Edits to an antibody Fv against 14 kDa phosphohistidine phosphatase

The target was 14 kDa phosphohistidine phosphatase from pig (Sus scrofa).

Target sequence: AAAADLAQIPDVDIDSDGVFKYVLIRVHAVSPPGTPAGESKEIVRGYKWAEYHADIYDKVSGEMQKKGIDCECLGGGRISHQSQDKKIHVYGYSMGYGRAQHSISTEKIKARYPDYSVTWADDGY

Starting Fv, numbered sequentially along each chain: VH: QVQLQESGPGLVKPSETLSLTCTVSGFSFKEVGFHWVRQAPGKGLEWLGVIFSDGITNYNTPFTSRLTISVDTSKNQFSLKLSSVTAADTAVYYCARDQSFPLDHWGQGTLVTVSS VL: EIVLTQSPDFQSVTPKEKVTITCRASQSLFLNLHWYQQKPDQSPKLLIKHANELESGIPSRFSGSGSGTDFTLTINSLEAEDAATYYCQQDLKFPWTFGQGTKLEIK

In silico complex, binder last:
């Protein structure tokens, strides 16, 4: 089977304003059985419509499965996105998936929003 | 329809333990925080603490030695115990929940008076 | 701990006028500031979440603004039923804290 092209998956997809739940996801190109593991990367997904962290992960992992891409949730938290002030803050945790390593999420977000002040903390919920 | 209702004795003697129960219904315990907030007569709101559905607690600093919050999912209840009470603990006690912050549903409140 | 200071403590207001209440935080909250209304002998009711998101069922005359350390609750065209005490509350860091309250009375 052809390897999935991870480069076409955005590293960061988050809503433009508000406070909302987010998950950090590792995506894997599926390798044929008996071969070395394929490429992987981390992606950040956060949406105001999600009532639970699982809502985000289930939607994203379902879309990835259709493309031959396996996922694992690396944890979650919450994002405060203030587009007028160019500020993003990453904090909290997911009760079901645990705390994401927010430093990883922040580096991804800084790359997507290079003119923003992006901060993180391990405290809060 | 989300509902929360406090219950417990309205009168507690000094030095004893104040014990309250909040009975809840109408929502899943998935990713929920269960909070206690009190209000002394004529005063503002004071957050006491929370227990989350994963069992993690957080208590306001002045109460860390006296407060216990617990949950019994089989009974749809969470509770507050505040030990060694004084007249300063006289207040209306509210239970409240959060589901992705903030406190969107509150009980009706129950007055607890600490008196000899 | 994060201290929230409301202004004013008390305001006597005339129906149909615009009312503003401020909340100042001792450190940045980003958007993690909420507003509650408490009428006499009632439990608090959530009005505004995350600084500016109106809670379902709350009249559109209520709005919130601000971020960081300075937040405002606005009541456009005050109604008699809006006489109450209003509290801001932060949930960015434990312990969660409330402002001291702002009492609105009708003239």
């Amino acid at each position: 089977a052809a390897a999935a092209d991870l480069a076409q998956i955005p590293d960061v997809d988050i809503d433009s304003d508000g406070v909302f739940k987010y998950v950090l996801i590792r995506v894997h190109a599926v390798s044929p059985p008996g071969t070395p593991a394929g490429e992987s990367k981390e992606i950040v997904r956060g949406y105001k419509w999600a009532e639970y962290h699982a809502d985000i992960y289930d939607k994203v992992s379902g879309e990835m499965q259709k493309k031959g891409i396996d996922c694992e949730c690396l944890g979650g938290g919450r994002i405060s996105h203030q587009s007028q002030d160019k500020k993003i803050h990453v904090y909290g945790y997911s009760m079901g998936y645990g705390r994401a390593q927010h430093s990883i999420s922040t580096e991804k977000i800084k790359a997507r929003y290079p003119d923003y002040s992006v901060t993180w903390a391990d405290d809060g919920y | 329809q989300v509902q929360l209702q406090e219950s417990g004795p309205g009168l507690v003697k000094p030095s004893e333990t104040l014990s309250l129960t909040c009975t809840v219904s109408g929502f899943s315990f998935k990713e929920v925080g269960f909070h206690w907030v009190r209000q002394a007569p004529g005063k503002g709101l004071e957050w006491l603490g929370v227990i989350f559905s994963d069992g993690i607690t957080n208590y306001n600093t002045p109460f860390t030695s006296r407060l216990t919050i617990s949950v019994d999912t089989s009974k749809n209840q969470f509770s507050l115990k505040l030990s060694s009470v004084t007249a300063a603990d006289t207040a209306v006690y509210y239970c409240a929940r959060d589901q992705s912050f903030p406190l969107d549903h509150w009980g009706q409140g129950t007055l607890v008076t600490v008196s000899s | 701990e994060i201290v929230l200071t409301q202004s004013p403590d008390f305001q006597s207001v005339t129906p149909k006028e615009k009312v503003t209440i401020t909340c100042r935080a001792s450190q940045s909250l980003f958007l993690n500031l909420h507003w509650y209304q408490q009428k006499p002998d009632q439990s608090p009711k959530l009005l505004i979440k995350h600084a500016n998101e109106l809670e379902s069922g709350i009249p559109s005359r209520f709005s919130g603004s601000g971020s960081g350390t300075d937040f405002t609750l606005t009541i456009n065209s005050l109604e008699a039923e809006d006489a109450a005490t209003y509290y801001c509350q932060q949930d960015l860091k434990f312990p969660w804290t409330f402002g001291q309250g702002t009492k609105l009375e009708i003239k």

All structures and binding outcomes described here were computed, not measured.

1. In simulations of the complex, the heavy-chain K30R and F52L variant was predicted to bind far more favorably than the starting design. Arg30 still lay against target Tyr52, while Leu52 kept target Met95 and Tyr125 and added Tyr93. Heavy-chain Asp98 gained a hydrogen bond to target Tyr125, and light-chain Phe94 and Trp96 reached target Gly124 and Tyr125, respectively. The smaller leucine may have let the target's C-terminus settle closer, although neither edit was tested alone. Both were carried forward.

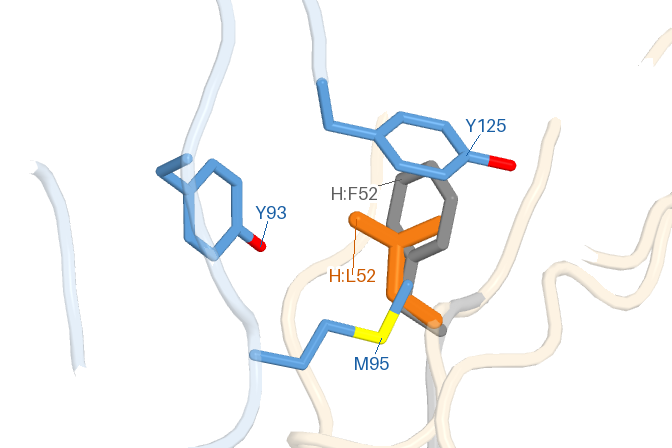
Heavy-chain F52L with target Tyr93, Met95 and Tyr125, showing the old side chain in gray, the new in orange and target residues in blue. Here and below, any dashes link polar atoms that lie close in one sampled model; some don't hold up in repeat predictions, and the text doesn't count them.

2. The candidate with heavy-chain R30I and light-chain F30S was predicted to bind less avidly than the best design so far. Heavy-chain Ile30 maintained contact with target Tyr52. Light-chain Ser30 traded aromatic packing against target His89 for hydrogen bonds to target Ser80 and Gln82, possibly a poor exchange because water can also satisfy those groups.

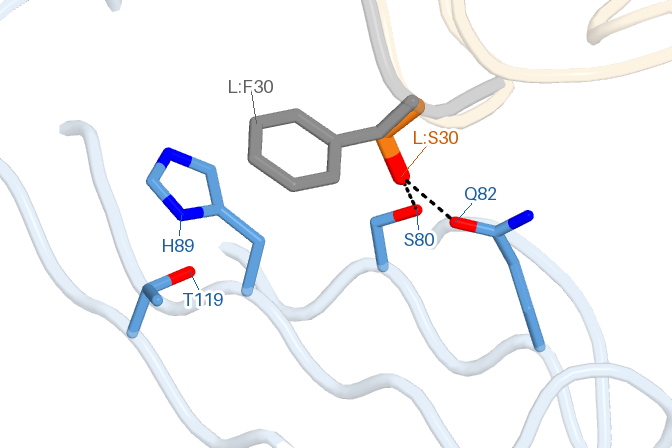
Light-chain F30S with target Ser80, Gln82 and His89.

3. When heavy-chain E31Y and Q99W were put into the binder, predicted affinity fell sharply. Glu31 had formed a salt bridge with target Lys21 and hydrogen bonds to target His53, while Gln99 had hydrogen-bonded to target Glu51 and Tyr52. The new complex could not be modelled reliably, so crowding by the two large rings remained conjecture.

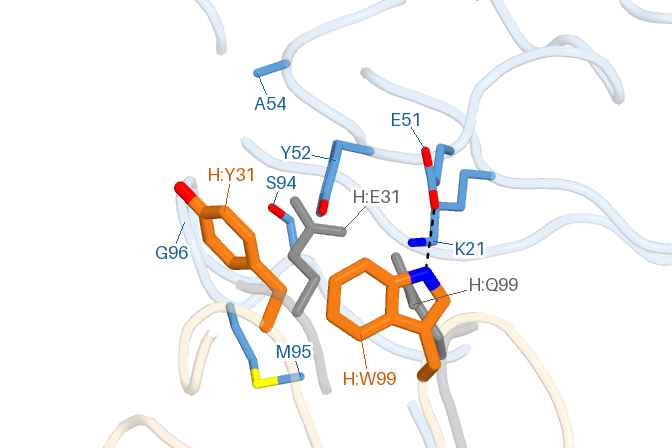
Heavy-chain E31Y and Q99W with target Lys21, Glu51, Tyr52 and Met95.

4. Introducing heavy-chain S28V and light-chain F30L decreased predicted affinity. Val28, like the serine, only grazed target Tyr52. Leu30 still met target His89, though perhaps less snugly than a flat ring. Elsewhere, heavy-chain Leu52 and Asp54 lost packing against target Tyr93, and light-chain Ser67 lost its hydrogen bond to target Gln82.

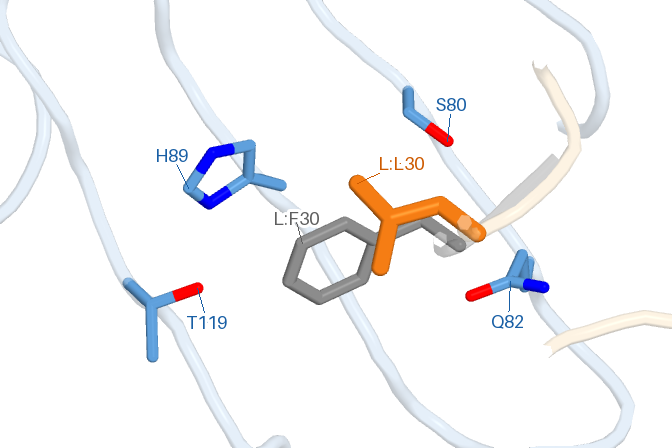
Light-chain F30L with target Ser80, Gln82 and His89.

5. Heavy-chain R30L with D98N amounted to a loss for predicted binding. Leu30 stayed against target Tyr52, but neutral Asn98 lacked the aspartate's hydrogen bond to target Tyr125. Light-chain Phe94 and Trp96 also lost the contacts gained in candidate 1, suggesting a looser hold on the target's C-terminus.

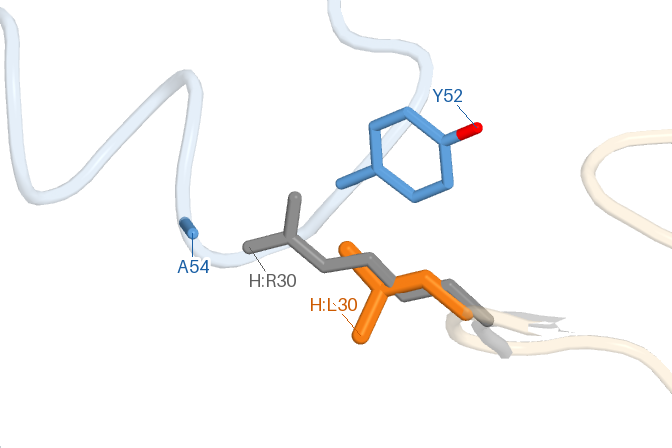
Heavy-chain R30L with target Tyr52 and Ala54.

6. In simulations, the candidate with heavy-chain I56R and light-chain N32S was predicted to bind more favorably than the best design so far. Arg56 rested against target Tyr93, which isoleucine had only brushed, despite bringing a positive charge near target Arg99. Ser32 preserved the hydrogen bond to target Tyr91 with a smaller side chain. Either edit could have helped, and both were carried forward.

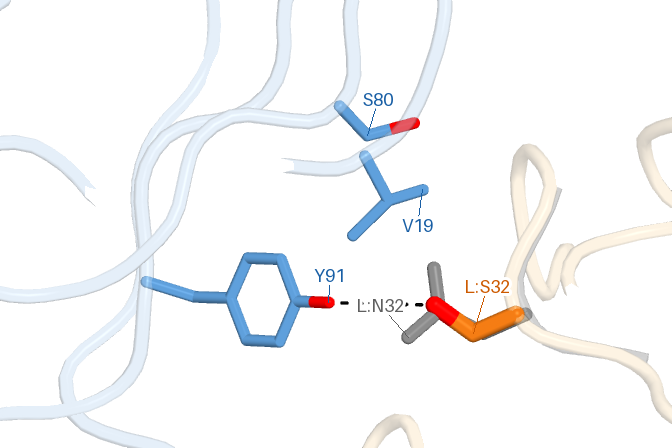
Light-chain N32S with target Val19, Ser80 and Tyr91.

7. The heavy-chain R30K and R56I variant was expected to bind about as well as the best design so far. These reversions left only marginal contact with target Tyr52 and Tyr93, respectively. Relief of repulsion from target Arg99 may have offset the lost packing. Neither was kept.

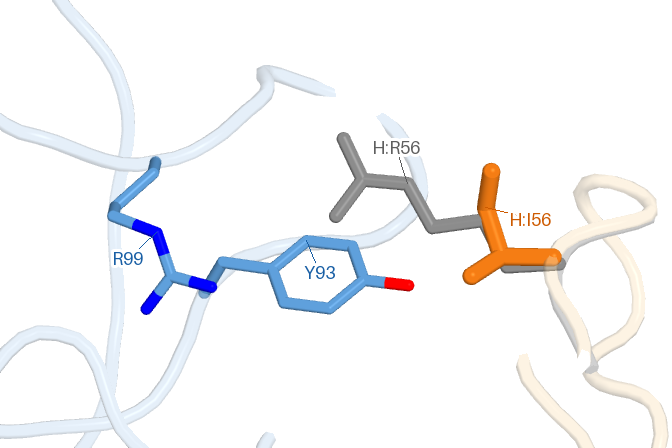
Heavy-chain R56I with target Tyr93 and Arg99.

8. With heavy-chain R30Y and E31A in the binder, predicted affinity held. Both new residues contacted target Tyr52, but alanine gave up the glutamate's bonds to target Lys21 and His53. Those bonds may have been worth little, or compensated by new packing, such as heavy-chain Phe101 against target Val19. The edits were not adopted.

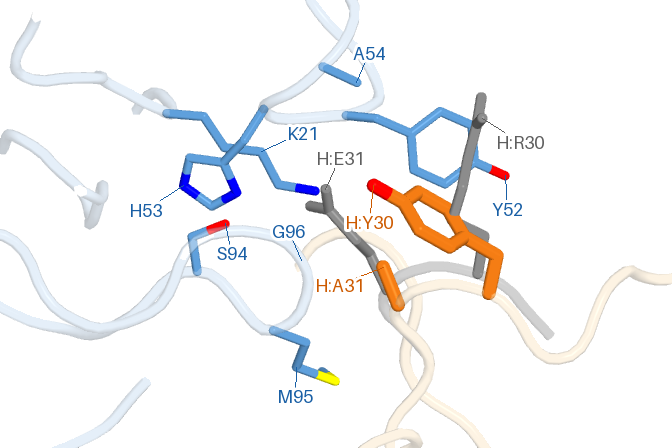
Heavy-chain R30Y and E31A with target Lys21, Tyr52 and His53.

9. Introducing heavy-chain R30I and light-chain S32N lowered computed affinity. Ile30 still touched target Tyr52 and Asn32 still hydrogen-bonded to target Tyr91, so the contacts did not explain the decline. As in candidates 2 and 5, a branched aliphatic residue occupied heavy-chain position 30.

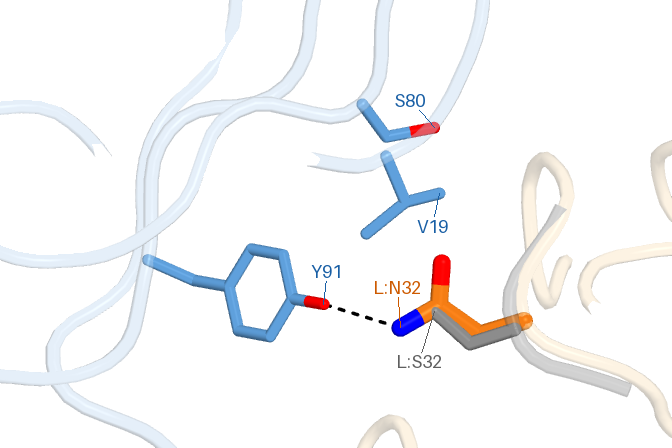
Light-chain S32N with target Val19, Ser80 and Tyr91.

10. Heavy-chain L52F with light-chain S32V was neutral for predicted binding and was not retained. Phe52 kept target Met95 and Tyr125 but lost Tyr93. Val32 replaced the hydrogen bond to target Tyr91 with nonpolar contact, suggesting that a small side chain could serve there without that bond.

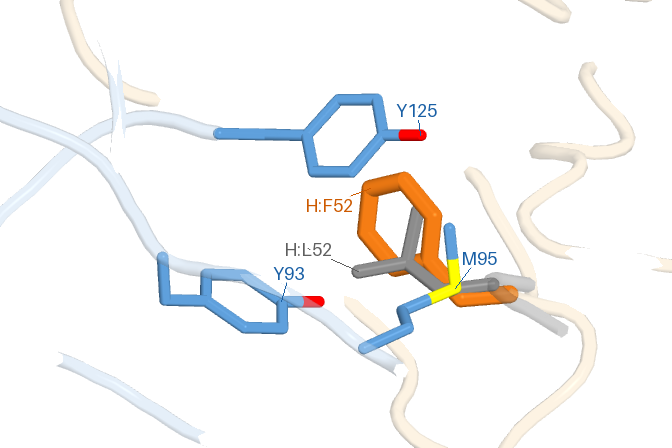
Heavy-chain L52F with target Tyr93, Met95 and Tyr125.

11. The light-chain F30T and K93Y variant was predicted to bind far less favorably than the best design so far. Thr30 exchanged packing against target His89 for a hydrogen bond to target Ser80. Light-chain Tyr93 stayed against target Asp123 but could not form the lysine's salt bridge. Light-chain Leu31 and Ser32 also lost interactions with target Val19 and Tyr91, respectively, suggesting wider disturbance of CDR-L1.

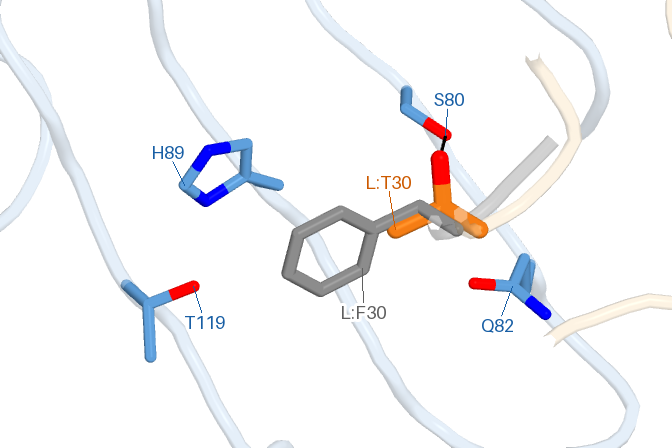
Light-chain F30T with target Ser80, Gln82 and His89.

12. The light-chain F30Y and S32M variant was expected to bind less tightly than the best design so far. Tyr30 kept its ring against target His89 and added a hydrogen bond. Met32 spread across target Val19, Ser80 and Tyr91 but lost the serine's hydrogen bond. Both side chains were larger, and fitting them may have cost more than the added contacts returned.

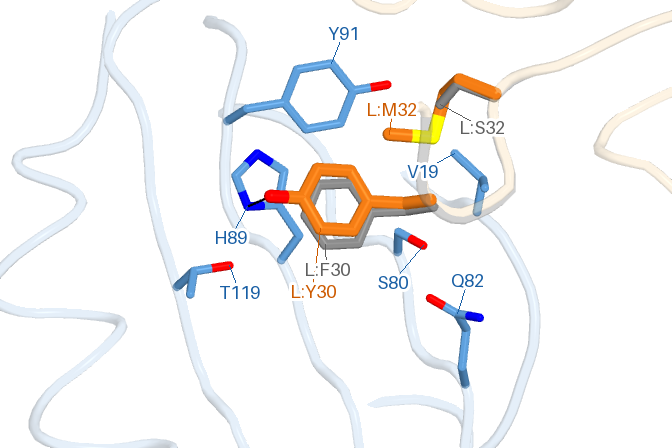
Light-chain F30Y and S32M with target Val19, Ser80, His89 and Tyr91.

13. When heavy-chain S28Q and E31Y were installed, predicted affinity fell. Gln28 made no lasting contact. Tyr31 lay against target Tyr52, Met95 and Gly96, without the bonds to target Lys21 and His53. Since alanine had been tolerated there, bulk seemed the likelier problem: heavy-chain Arg30 lost contact with target Tyr52, as did heavy-chain Leu52 and Asp54 with target Met95.

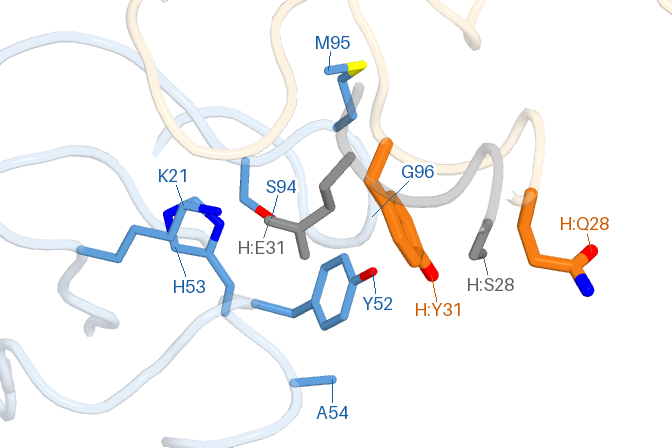
Heavy-chain S28Q and E31Y with target Lys21, Tyr52, His53 and Met95.

14. Introducing heavy-chain R56I and light-chain K93N left predicted affinity essentially unchanged, and neither was kept. Ile56 again shed both the packing against target Tyr93 and the charge near target Arg99. Light-chain Asn93 touched target Asp123 without a salt bridge, suggesting that losing this bridge did not alone explain candidate 11.

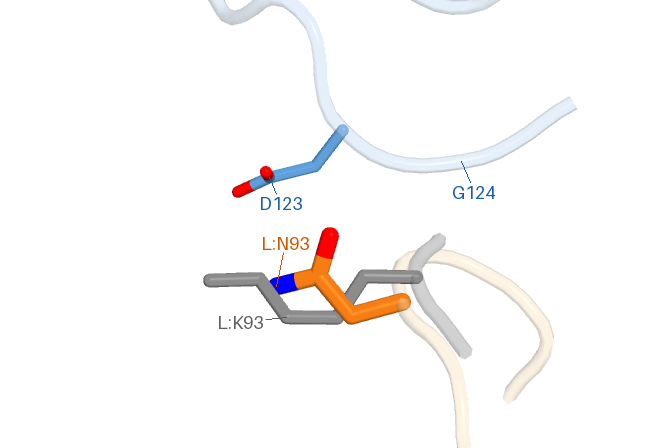
Light-chain K93N with target Asp123 and Gly124.

15. Heavy-chain L52F with Q99H made no appreciable difference to predicted binding and was set aside. His99 kept the hydrogen bond to target Glu51 and leaned on target Tyr52 instead of bonding to it. With Phe52 restored, the contacts gained in candidate 1 disappeared, casting doubt on whether they alone explained that improvement.

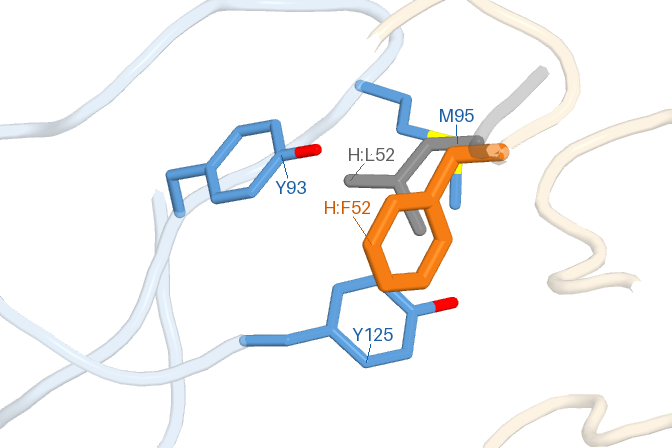
Heavy-chain L52F with target Tyr93, Met95 and Tyr125.

16. In simulations, the heavy-chain N58D and P102S variant was predicted to bind more favorably than the best design so far. Neither position contacted the target consistently, before or after. Heavy-chain Phe101 gained packing against target Tyr125, while heavy-chain Gln99 lost its hydrogen bond to target Tyr52. Replacing the rigid proline may have let CDR-H3 adjust, or Asp58 may have acted through its charge in CDR-H2. Both edits were kept.

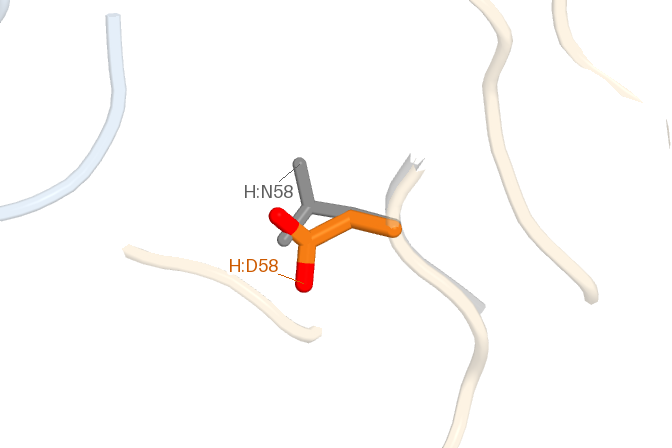
Heavy-chain N58D, with no target residue near enough to draw.

Candidate 16 was the best overall and was predicted to bind far more favorably than the start. It carried heavy-chain K30R, F52L, I56R, N58D and P102S, and light-chain N32S.

Final sequence: VH: QVQLQESGPGLVKPSETLSLTCTVSGFSFREVGFHWVRQAPGKGLEWLGVILSDGRTDYNTPFTSRLTISVDTSKNQFSLKLSSVTAADTAVYYCARDQSFSLDHWGQGTLVTVSS VL: EIVLTQSPDFQSVTPKEKVTITCRASQSLFLSLHWYQQKPDQSPKLLIKHANELESGIPSRFSGSGSGTDFTLTINSLEAEDAATYYCQQDLKFPWTFGQGTKLEIK

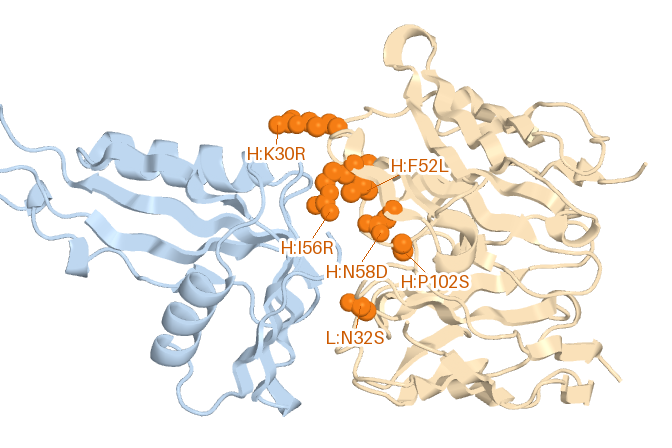
The final complex, with the target pale blue, the binder pale orange and side chains that differ from the start as orange spheres.

Because edits came in pairs, preferences at single positions remained inferences. On the heavy chain, the predictions favored Arg30 against target Tyr52, Glu31 beside target Lys21 and His53, and hydrophobic Leu52 against target Met95 and Tyr125. Neutral candidates suggested room for lysine or tyrosine at 30, alanine at 31 and phenylalanine at 52. Heavy-chain Asp54 and Arg56 engaged target Tyr93, heavy-chain Gln99 bonded to target Glu51, and heavy-chain Asp98 and Phe101 held target Tyr125. Heavy-chain Asp58 and Ser102 were favored together despite lacking steady contacts.

On the light chain, the predictions favored Phe30 against target His89, since every candidate replacing it fared worse, and a small residue at 32, preferably serine, beside target Tyr91. Light-chain Leu31, Leu92 and Phe94 supplied hydrophobic contact, while light-chain Glu53 and Asp91 paired with target Lys48 and Arg78. The predictions argued against isoleucine or leucine at heavy-chain 30, tyrosine at heavy-chain 31, and trading the ring at light-chain 30 for a small hydrogen-bonding side chain.